# Designing a nanobody against a DUF1971 domain protein

The target is a DUF1971 domain-containing protein from an uncultured *Roseobacter* species.

Target sequence: MPEGLQKYRETPPFTADDVPPSLLRDHATKEGVWACVCVTDGRISLHIVDDDVEQMHELSSGEKYLVAPMLRHRVALSEDAVFHIEFLQKALESDDDPHD

Starting nanobody, numbered sequentially along the chain: QVQLQESGGGLVQPGGSLRLSCIASGRLPSDYLLGWFRQVPGKERTFVSGIELRDDSPYYVNSVKGRFTISRDRAKNTVYLQMNSLKPEDTAVYYCAAEELFGAADYWGQGTQVTVSS

Co-folded model of the target and the binder:
Amino acid sequence: MPEGLQKYRETPPFTADDVPPSLLRDHATKEGVWACVCVTDGRISLHIVDDDVEQMHELSSGEKYLVAPMLRHRVALSEDAVFHIEFLQKALESDDDPHD
Amino acid sequence: QVQLQESGGGLVQPGGSLRLSCIASGRLPSDYLLGWFRQVPGKERTFVSGIELRDDSPYYVNSVKGRFTISRDRAKNTVYLQMNSLKPEDTAVYYCAAEELFGAADYWGQGTQVTVSS
Repeated sequence: MPEGLQKYRETPPFTADDVPPSLLRDHATKEGVWACVCVTDGRISLHIVDDDVEQMHELSSGEKYLVAPMLRHRVALSEDAVFHIEFLQKALESDDDPHD
Repeated sequence: QVQLQESGGGLVQPGGSLRLSCIASGRLPSDYLLGWFRQVPGKERTFVSGIELRDDSPYYVNSVKGRFTISRDRAKNTVYLQMNSLKPEDTAVYYCAAEELFGAADYWGQGTQVTVSS
């Protein structure tokens, strides 16, 4: 994972009652955008699909998972799940490091 | 189907101002962010500023905070980026974008060039 990621957007908390349906289906961030799935209560199953290989990560309260750009994934929630999403991008490395 | 159309780019001297506009045709879900990414040749597009359609919460990257102001005219389905105190490093193509909840950008404008040069 590249270092120097900076959060630029954050969702409100979601629950099983108000989670947008699009998060429950396979989707991906655009190029250059990381998504951090941040669980605050309950459990979620994060399904990551890469080249026909699906991996599942169970996240509990206090756990986070950083999803790379363009990586297909979806979530499934326990009844008591609460989570939010943070979006991150690299700081402009040319600006940060013009004269190594 | 949503289409985004930018306007307001141009050539300006350092310290100058420009106002970008983005008109969205069609309906965007309320959980989208509507805003601006910019791209310097050879680099990835990066987020600049945007507004959450649900509650009008504004977002800015640190390099533009205090200089750029994003606003929305809900009646015209339009987002504006007021760009003040422009610097040469703000030179880029600015794209209006609608970013869905997990950051997949299904909608992009065609881009408008902003050039800050003496």

All structures and binding outcomes described here are computed predictions, not measurements.

## Design 1: Glu99Asp + Glu100Asp + Gly103Leu

Versus the starting nanobody, the first working design, Glu99Asp + Glu100Asp + Gly103Leu is predicted to bind far worse. All three positions lie in CDR3. Originally, Glu99 forms salt bridges with target Arg9 and Lys30, while the backbones of Glu100 and Gly103 hydrogen-bond to Arg9 and Lys30, respectively. The variant has no reliable pose. Shortening an acid or crowding the glycine site could each be responsible.

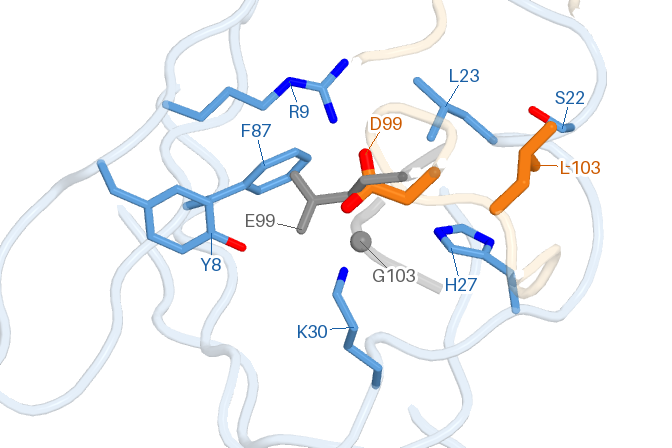
Gly103Leu and Glu99Asp laid onto the earlier pose near target Tyr8, Arg9 and Lys30, with old side chains gray, new ones orange and target residues blue. Here and below, any dashes link polar atoms that lie close in one sampled model; the description keeps to bonds found in a majority of the models.

## Design 2: Leu28Thr + Glu100Thr + Phe102Pro

If Leu28Thr + Glu100Thr + Phe102Pro is introduced, predicted binding is better. Position 28, in CDR1, makes no steady contact either way, and Thr100 keeps the backbone hydrogen bond to target Arg9. Pro102 retains phenylalanine's contact with target Leu23 but loses His27. At target Lys30, binder Asp106 gains a salt bridge, while Ala105 lets go and Gly103 loses part of its hydrogen bonding. Proline may stiffen CDR3 usefully, although no change is isolated. This becomes the working design.

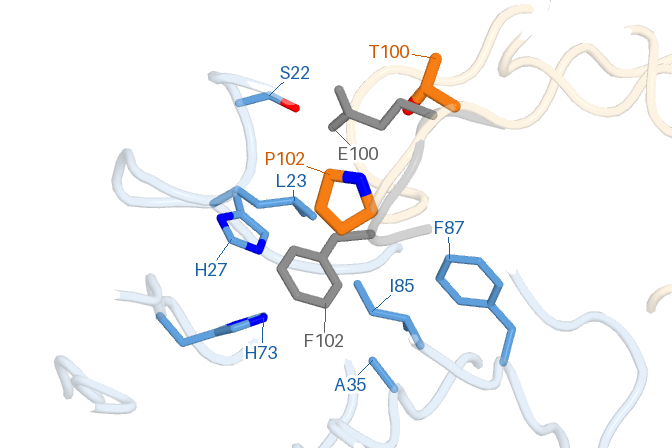
Phe102Pro and Glu100Thr with target Leu23, His27 and Phe87.

## Design 3: Tyr32Ser + Asp106Trp

Engineered into the working design, Tyr32Ser + Asp106Trp greatly loosens predicted binding. Tyr32, in CDR1, only grazes target Arg9, whereas Asp106, in CDR3, pairs with target Lys30. No dependable pose emerges. Replacing that acid with a bulky neutral ring is a plausible cause, but losing the tyrosine may matter too.

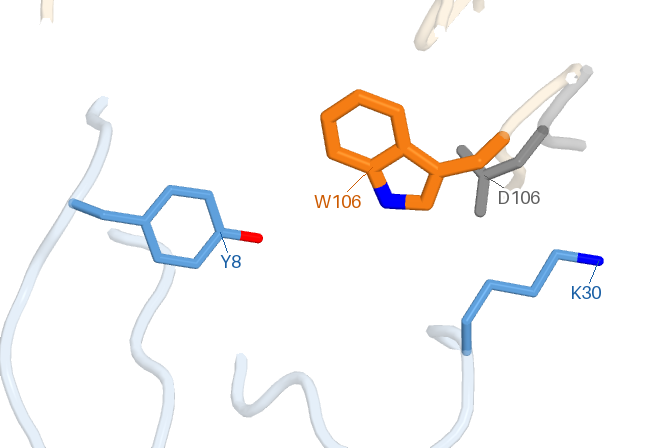
Asp106Trp with target Tyr8 and Lys30.

## Design 4: Glu52Gln + Tyr59Asn + Ala104Ile

With Glu52Gln + Tyr59Asn + Ala104Ile, the binder is expected to bind far less avidly. In CDR2, Glu52 forms a salt bridge with target Arg9, and Tyr59 lies against target Tyr8 and Arg9. Ala104, in CDR3, has no steady partner. The variant cannot be placed confidently, perhaps because Arg9 loses a countercharge and an aromatic neighbour together.

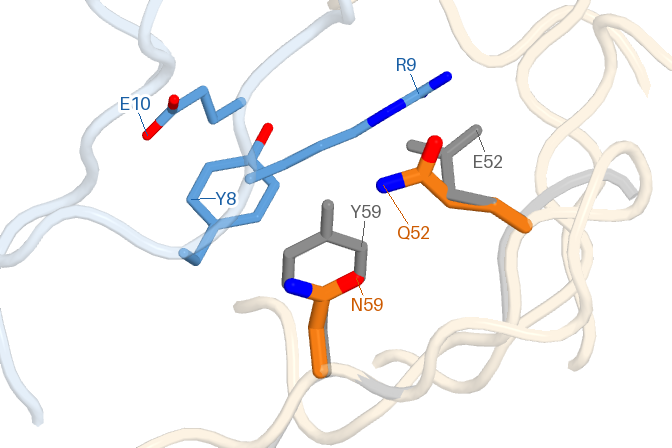
Tyr59Asn and Glu52Gln with target Tyr8, Arg9 and Glu10.

## Design 5: Asp55Ile + Leu101Thr

Modelling Asp55Ile + Leu101Thr suggests better binding. In CDR2, Asp55 has no steady contact, but isoleucine offers a nonpolar surface to target Pro12. Thr101 trades leucine's packing against target Phe14 and Pro20 for contact with Ser22 and His27, including a hydrogen bond to Ser22.

The pose also shifts. Binder Tyr32 reaches target Pro20, the Arg45 backbone bonds to target Lys30, and Asn62 meets target Gln6. Binder Asp31 releases target Arg9, and Glu99 releases target Tyr8. Either change could drive the gain, and both enter the working design.

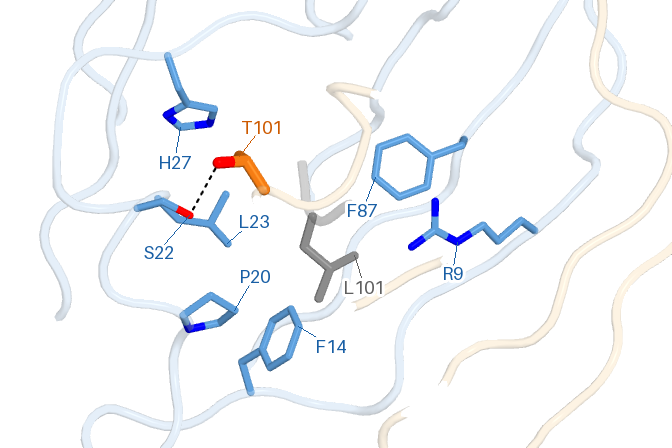
Leu101Thr with target Phe14, Pro20, Ser22 and His27.

## Design 6: Leu33Ser

Versus the working design, Leu33Ser is predicted to bind far worse. Leu33, in CDR1, rests against target Arg9, which the shorter serine scarcely reaches. Binder Tyr59 gains a hydrogen bond to Arg9 but loses one to target Glu10, and Tyr32 leaves target Pro20. Arginine has a hydrocarbon stem as well as a charge, and leucine probably fits it well.

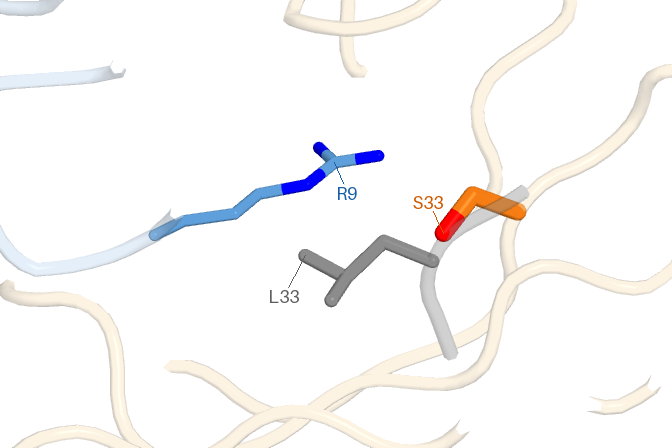
Leu33Ser beside target Arg9.

## Design 7: Gly103Asp

If Gly103Asp is made, binding is likely to be far poorer. Glycine pairs backbone to backbone with target Lys30. Aspartate instead hydrogen-bonds to target His27 and His73 and presses against Thr29, Ile85 and Phe87, while binder Pro102 loses Phe87. New contacts need not help: a side chain here appears to disturb the loop's fit, and partly burying a charge may add to the cost.

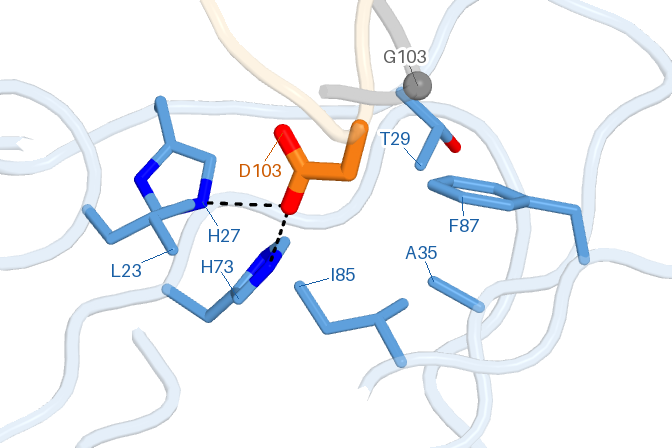
Gly103Asp among target His27, Thr29, His73, Ile85 and Phe87.

## Design 8: Glu52Asn + Thr101Lys + Gly103Leu

Engineered into the working design, Glu52Asn + Thr101Lys + Gly103Leu sharply weakens predicted binding. The replaced residues supply a salt bridge to target Arg9, a hydrogen bond to Ser22 and the backbone pairing with Lys30, respectively. No trustworthy pose results, and the three effects cannot be separated.

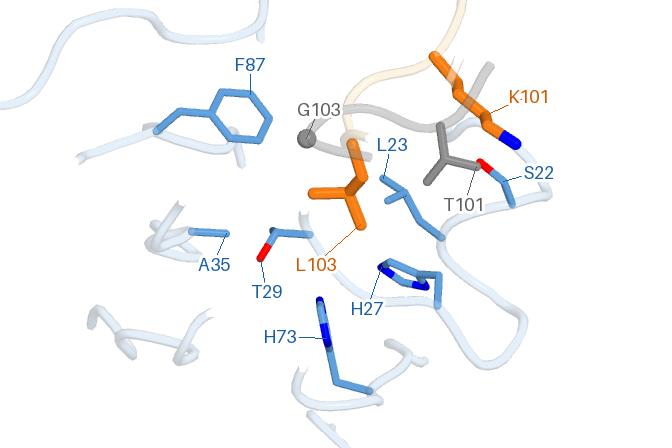
Gly103Leu and Thr101Lys near target Ser22, His27 and Phe87.

## Design 9: Ile55Trp + Gly103Thr

With Ile55Trp + Gly103Thr, the binder may well bind far less avidly. Ile55 ordinarily touches target Pro12, and Gly103 bonds to the Lys30 backbone. The variant's placement is uncertain. Branched threonine may not fit where glycine does, though the large tryptophan could also interfere.

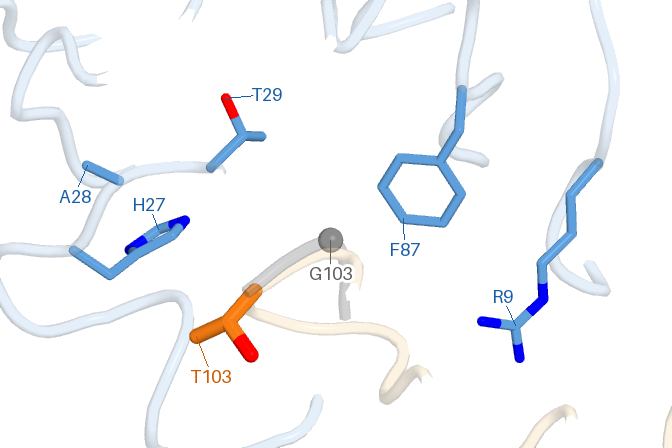
Gly103Thr near target His27, Thr29 and Phe87.

## Design 10: Asp31Thr

Modelling Asp31Thr suggests far better binding. Neither residue at this CDR1 position contacts the target steadily. Elsewhere, binder Ala105 regains contact with target Lys30, and Asn62 loses its packing against target Gln6. These small differences do not explain so large a gain. Removing a negative charge near an acidic target might help, as might a change in loop shape. Thr31 joins the working design.

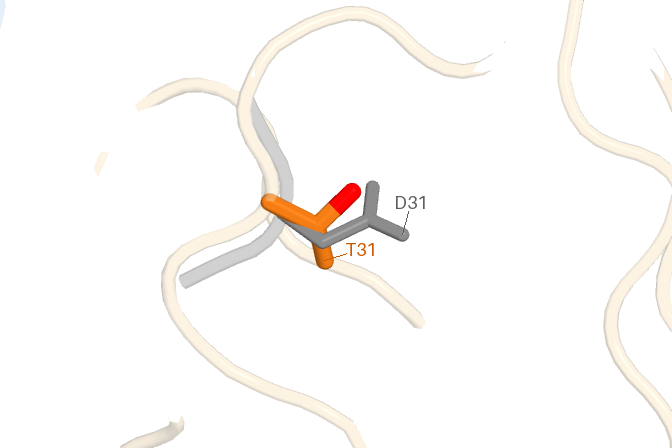
Asp31Thr, with no target residue close enough to be drawn.

## Design 11: Tyr32Pro

Versus the working design, Tyr32Pro is predicted to bind worse. Tyrosine's ring lies against target Pro20, a favourable kind of pairing, whereas the new proline merely brushes target Arg9. Binder Arg54 gains target Pro12 and a salt bridge to Asp18, but framework Ser63 and Glu89 lose target Asp95 and Ser94. Both the missing ring and a constrained backbone may contribute.

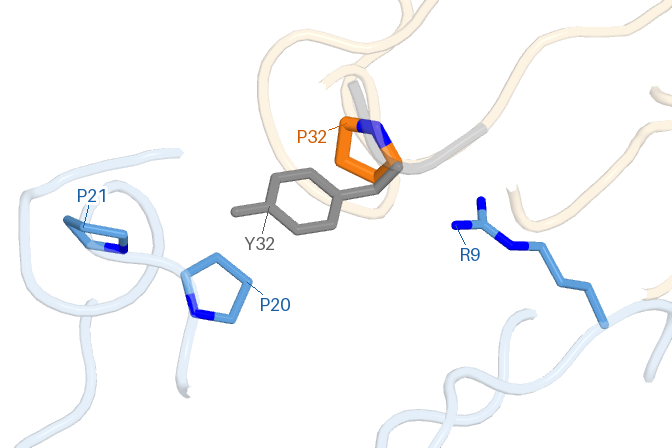
Tyr32Pro with target Arg9, Pro20 and Pro21.

## Design 12: Leu33Tyr + Arg54Lys

If Leu33Tyr + Arg54Lys is introduced, binding is likely to be far poorer. Tyr33 still touches target Arg9, and position 54, in CDR2, has no steady contact either way. However, framework Arg45, Ser63 and Glu89 lose target Lys30, Asp95 and Ser94, respectively. The larger ring may unseat the binder, though the lysine cannot be excluded.

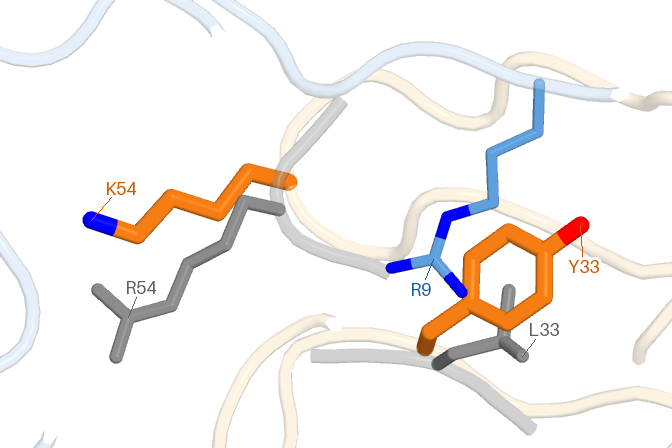
Leu33Tyr and Arg54Lys with target Arg9.

## Design 13: Leu33Met + Gly103Arg

Engineered into the working design, Leu33Met + Gly103Arg greatly loosens predicted binding. No reliable pose shows what becomes of Leu33's contact with target Arg9 or Gly103's bond to target Lys30. Methionine is a mild replacement, so arginine's bulk at the glycine site is the likelier cause.

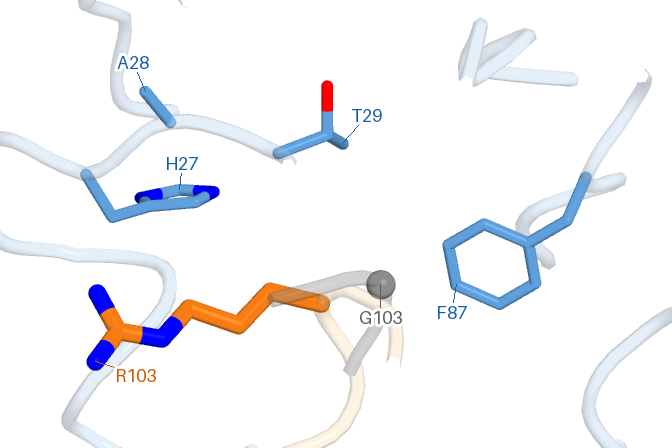
Gly103Arg near target His27, Ala28, Thr29 and Phe87.

## Design 14: Tyr32Asp + Tyr59Phe

With Tyr32Asp + Tyr59Phe, the binder is expected to bind far less avidly. Asp32 exchanges packing on target Pro20 for a salt bridge to Arg9. Tyr59 spans target Tyr8, Arg9 and Glu10 and hydrogen-bonds to the Glu10 backbone, but phenylalanine, lacking the hydroxyl, keeps only Arg9. Binder Arg54 also gains target Phe14 and Asp18. The new contacts apparently cannot replace what the tyrosines provide.

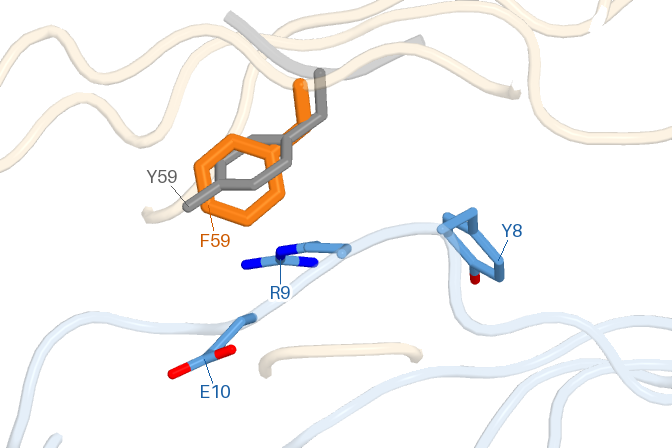
Tyr59Phe with target Tyr8, Arg9 and Glu10.

## Design 15: Glu99Gln

Modelling Glu99Gln suggests far poorer binding. Glu99 forms a salt bridge with target Arg9, and the variant finds no dependable pose. Because glutamine has nearly the same size and shape, the negative charge itself appears to be important.

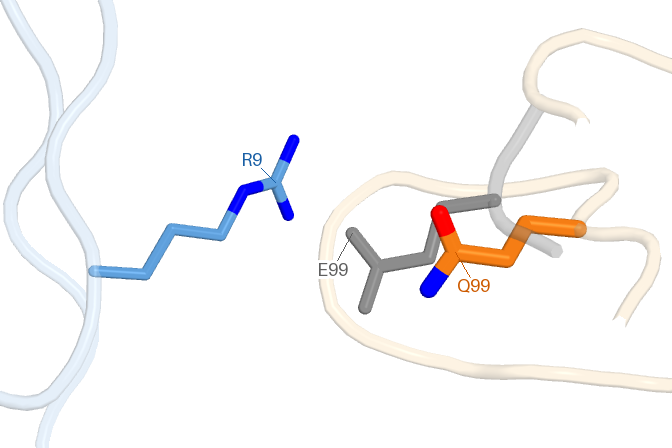
Glu99Gln beside target Arg9.

## Design 16: Thr101Leu

Versus the working design, Thr101Leu is predicted to bind far worse. The restored leucine still touches target Ser22 and His27 but cannot make threonine's hydrogen bond to Ser22. This reversal isolates one change from Design 5 and suggests that the site now favours a small hydroxyl-bearing side chain.

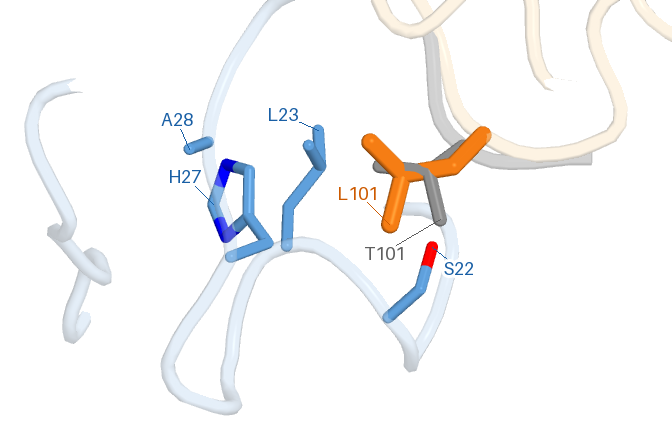
Thr101Leu with target Ser22, Leu23, His27 and Ala28.

## Design 17: Tyr32Phe + Pro102Ala + Gly103Thr

If Tyr32Phe + Pro102Ala + Gly103Thr is introduced, binding is likely to be far poorer. In the working design, Tyr32 touches target Pro20, Pro102 nestles among target Pro20, Leu23 and Phe87, and Gly103 bonds to target Lys30. The variant cannot be positioned confidently. Replacing Gly103 could suffice, so little is learned about the other changes.

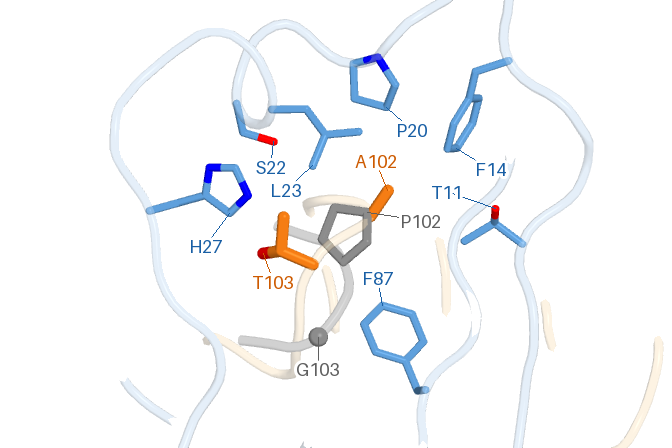
Pro102Ala and Gly103Thr near target Pro20, Leu23, His27 and Phe87.

## Design 18: Tyr59Pro

Engineered into the working design, Tyr59Pro sharply weakens predicted binding. Tyrosine's packing along target Tyr8 to Glu10 and its hydrogen bond give way to a glancing contact with Glu10. Some contacts form elsewhere, but binder Leu33, Phe37 and Glu44 lose target Arg9, Lys30 and Glu31, respectively. Tyr59 probably helps position the whole binder, and proline may also distort its backbone.

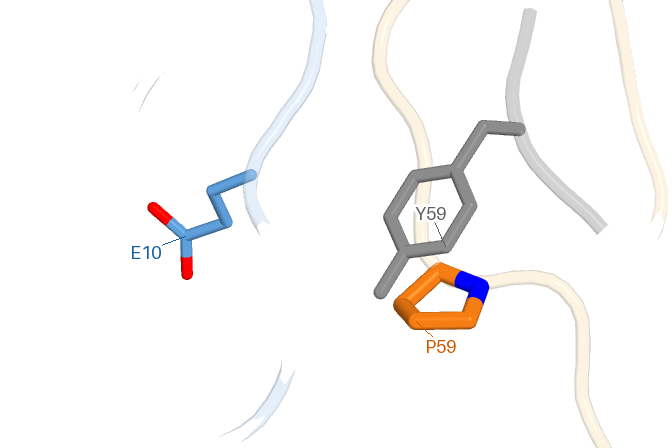
Tyr59Pro beside target Glu10, with the old binder laid onto the new pose.

## Design 19: Tyr32Trp + Tyr59Gly + Pro102Ala

With Tyr32Trp + Tyr59Gly + Pro102Ala, the binder may well bind far less avidly. Trp32 keeps target Pro20 and adds Phe14 and Leu23. Gly59, however, loses all of tyrosine's contacts, and Ala102 keeps target Phe87 but gives up Pro20 and Leu23. Any benefit from the larger ring seems outweighed by these losses.

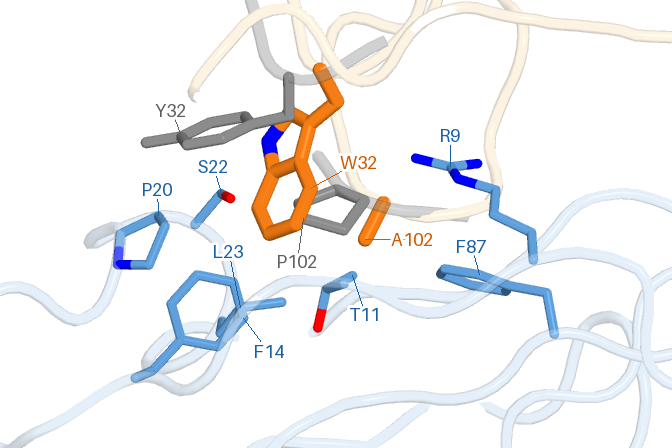
Pro102Ala and Tyr32Trp with target Phe14, Pro20, Leu23 and Phe87.

## The final design

Design 10 is the best overall and is predicted to bind far better than the starting nanobody, with a confidently modelled interface. It carries Leu28Thr + Asp31Thr + Asp55Ile + Glu100Thr + Leu101Thr + Phe102Pro.

Final sequence: QVQLQESGGGLVQPGGSLRLSCIASGRTPSTYLLGWFRQVPGKERTFVSGIELRIDSPYYVNSVKGRFTISRDRAKNTVYLQMNSLKPEDTAVYYCAAETTPGAADYWGQGTQVTVSS

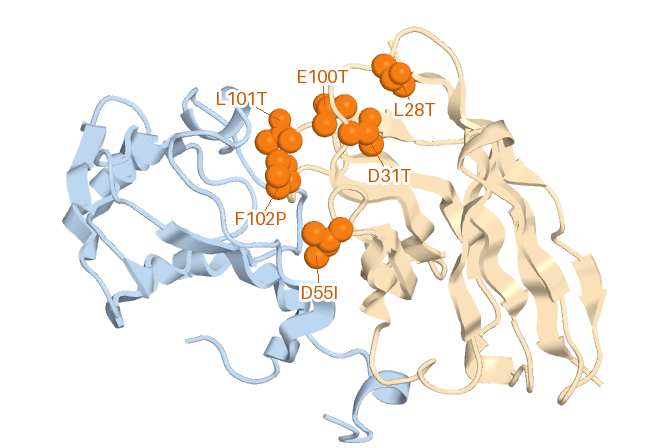
The final complex, with the target pale blue, the binder pale orange and side chains that differ from the start as orange spheres.

## What this target wants from a binder

The predictions favour surrounding target Arg9 with both charge and close packing: an acid at binder position 99, leucine at 33, and tyrosine at 59, which also hydrogen-bonds to the target Glu10 backbone. Glu52 pairs with Arg9 too, although it is never changed alone.

In CDR3, they favour threonine at 101 for target Ser22, proline at 102 against target Pro20, Leu23 and Phe87, and glycine at 103 for backbone pairing with target Lys30. Binder Tyr32 and Ile55 cover target Pro20 and Pro12, and framework Phe37 and Trp108 pack against Lys30. Support for Pro102 and Ile55 comes only from combined changes. Threonine is strongly preferred to aspartate at 31, despite making no steady contact.

The predictions argue against adding a side chain at 103, neutralising Glu99, shrinking Leu33, restoring leucine at 101, or giving up the tyrosine rings at 32 and 59. New salt bridges and hydrogen bonds do not improve predicted binding here when they come at the expense of these features.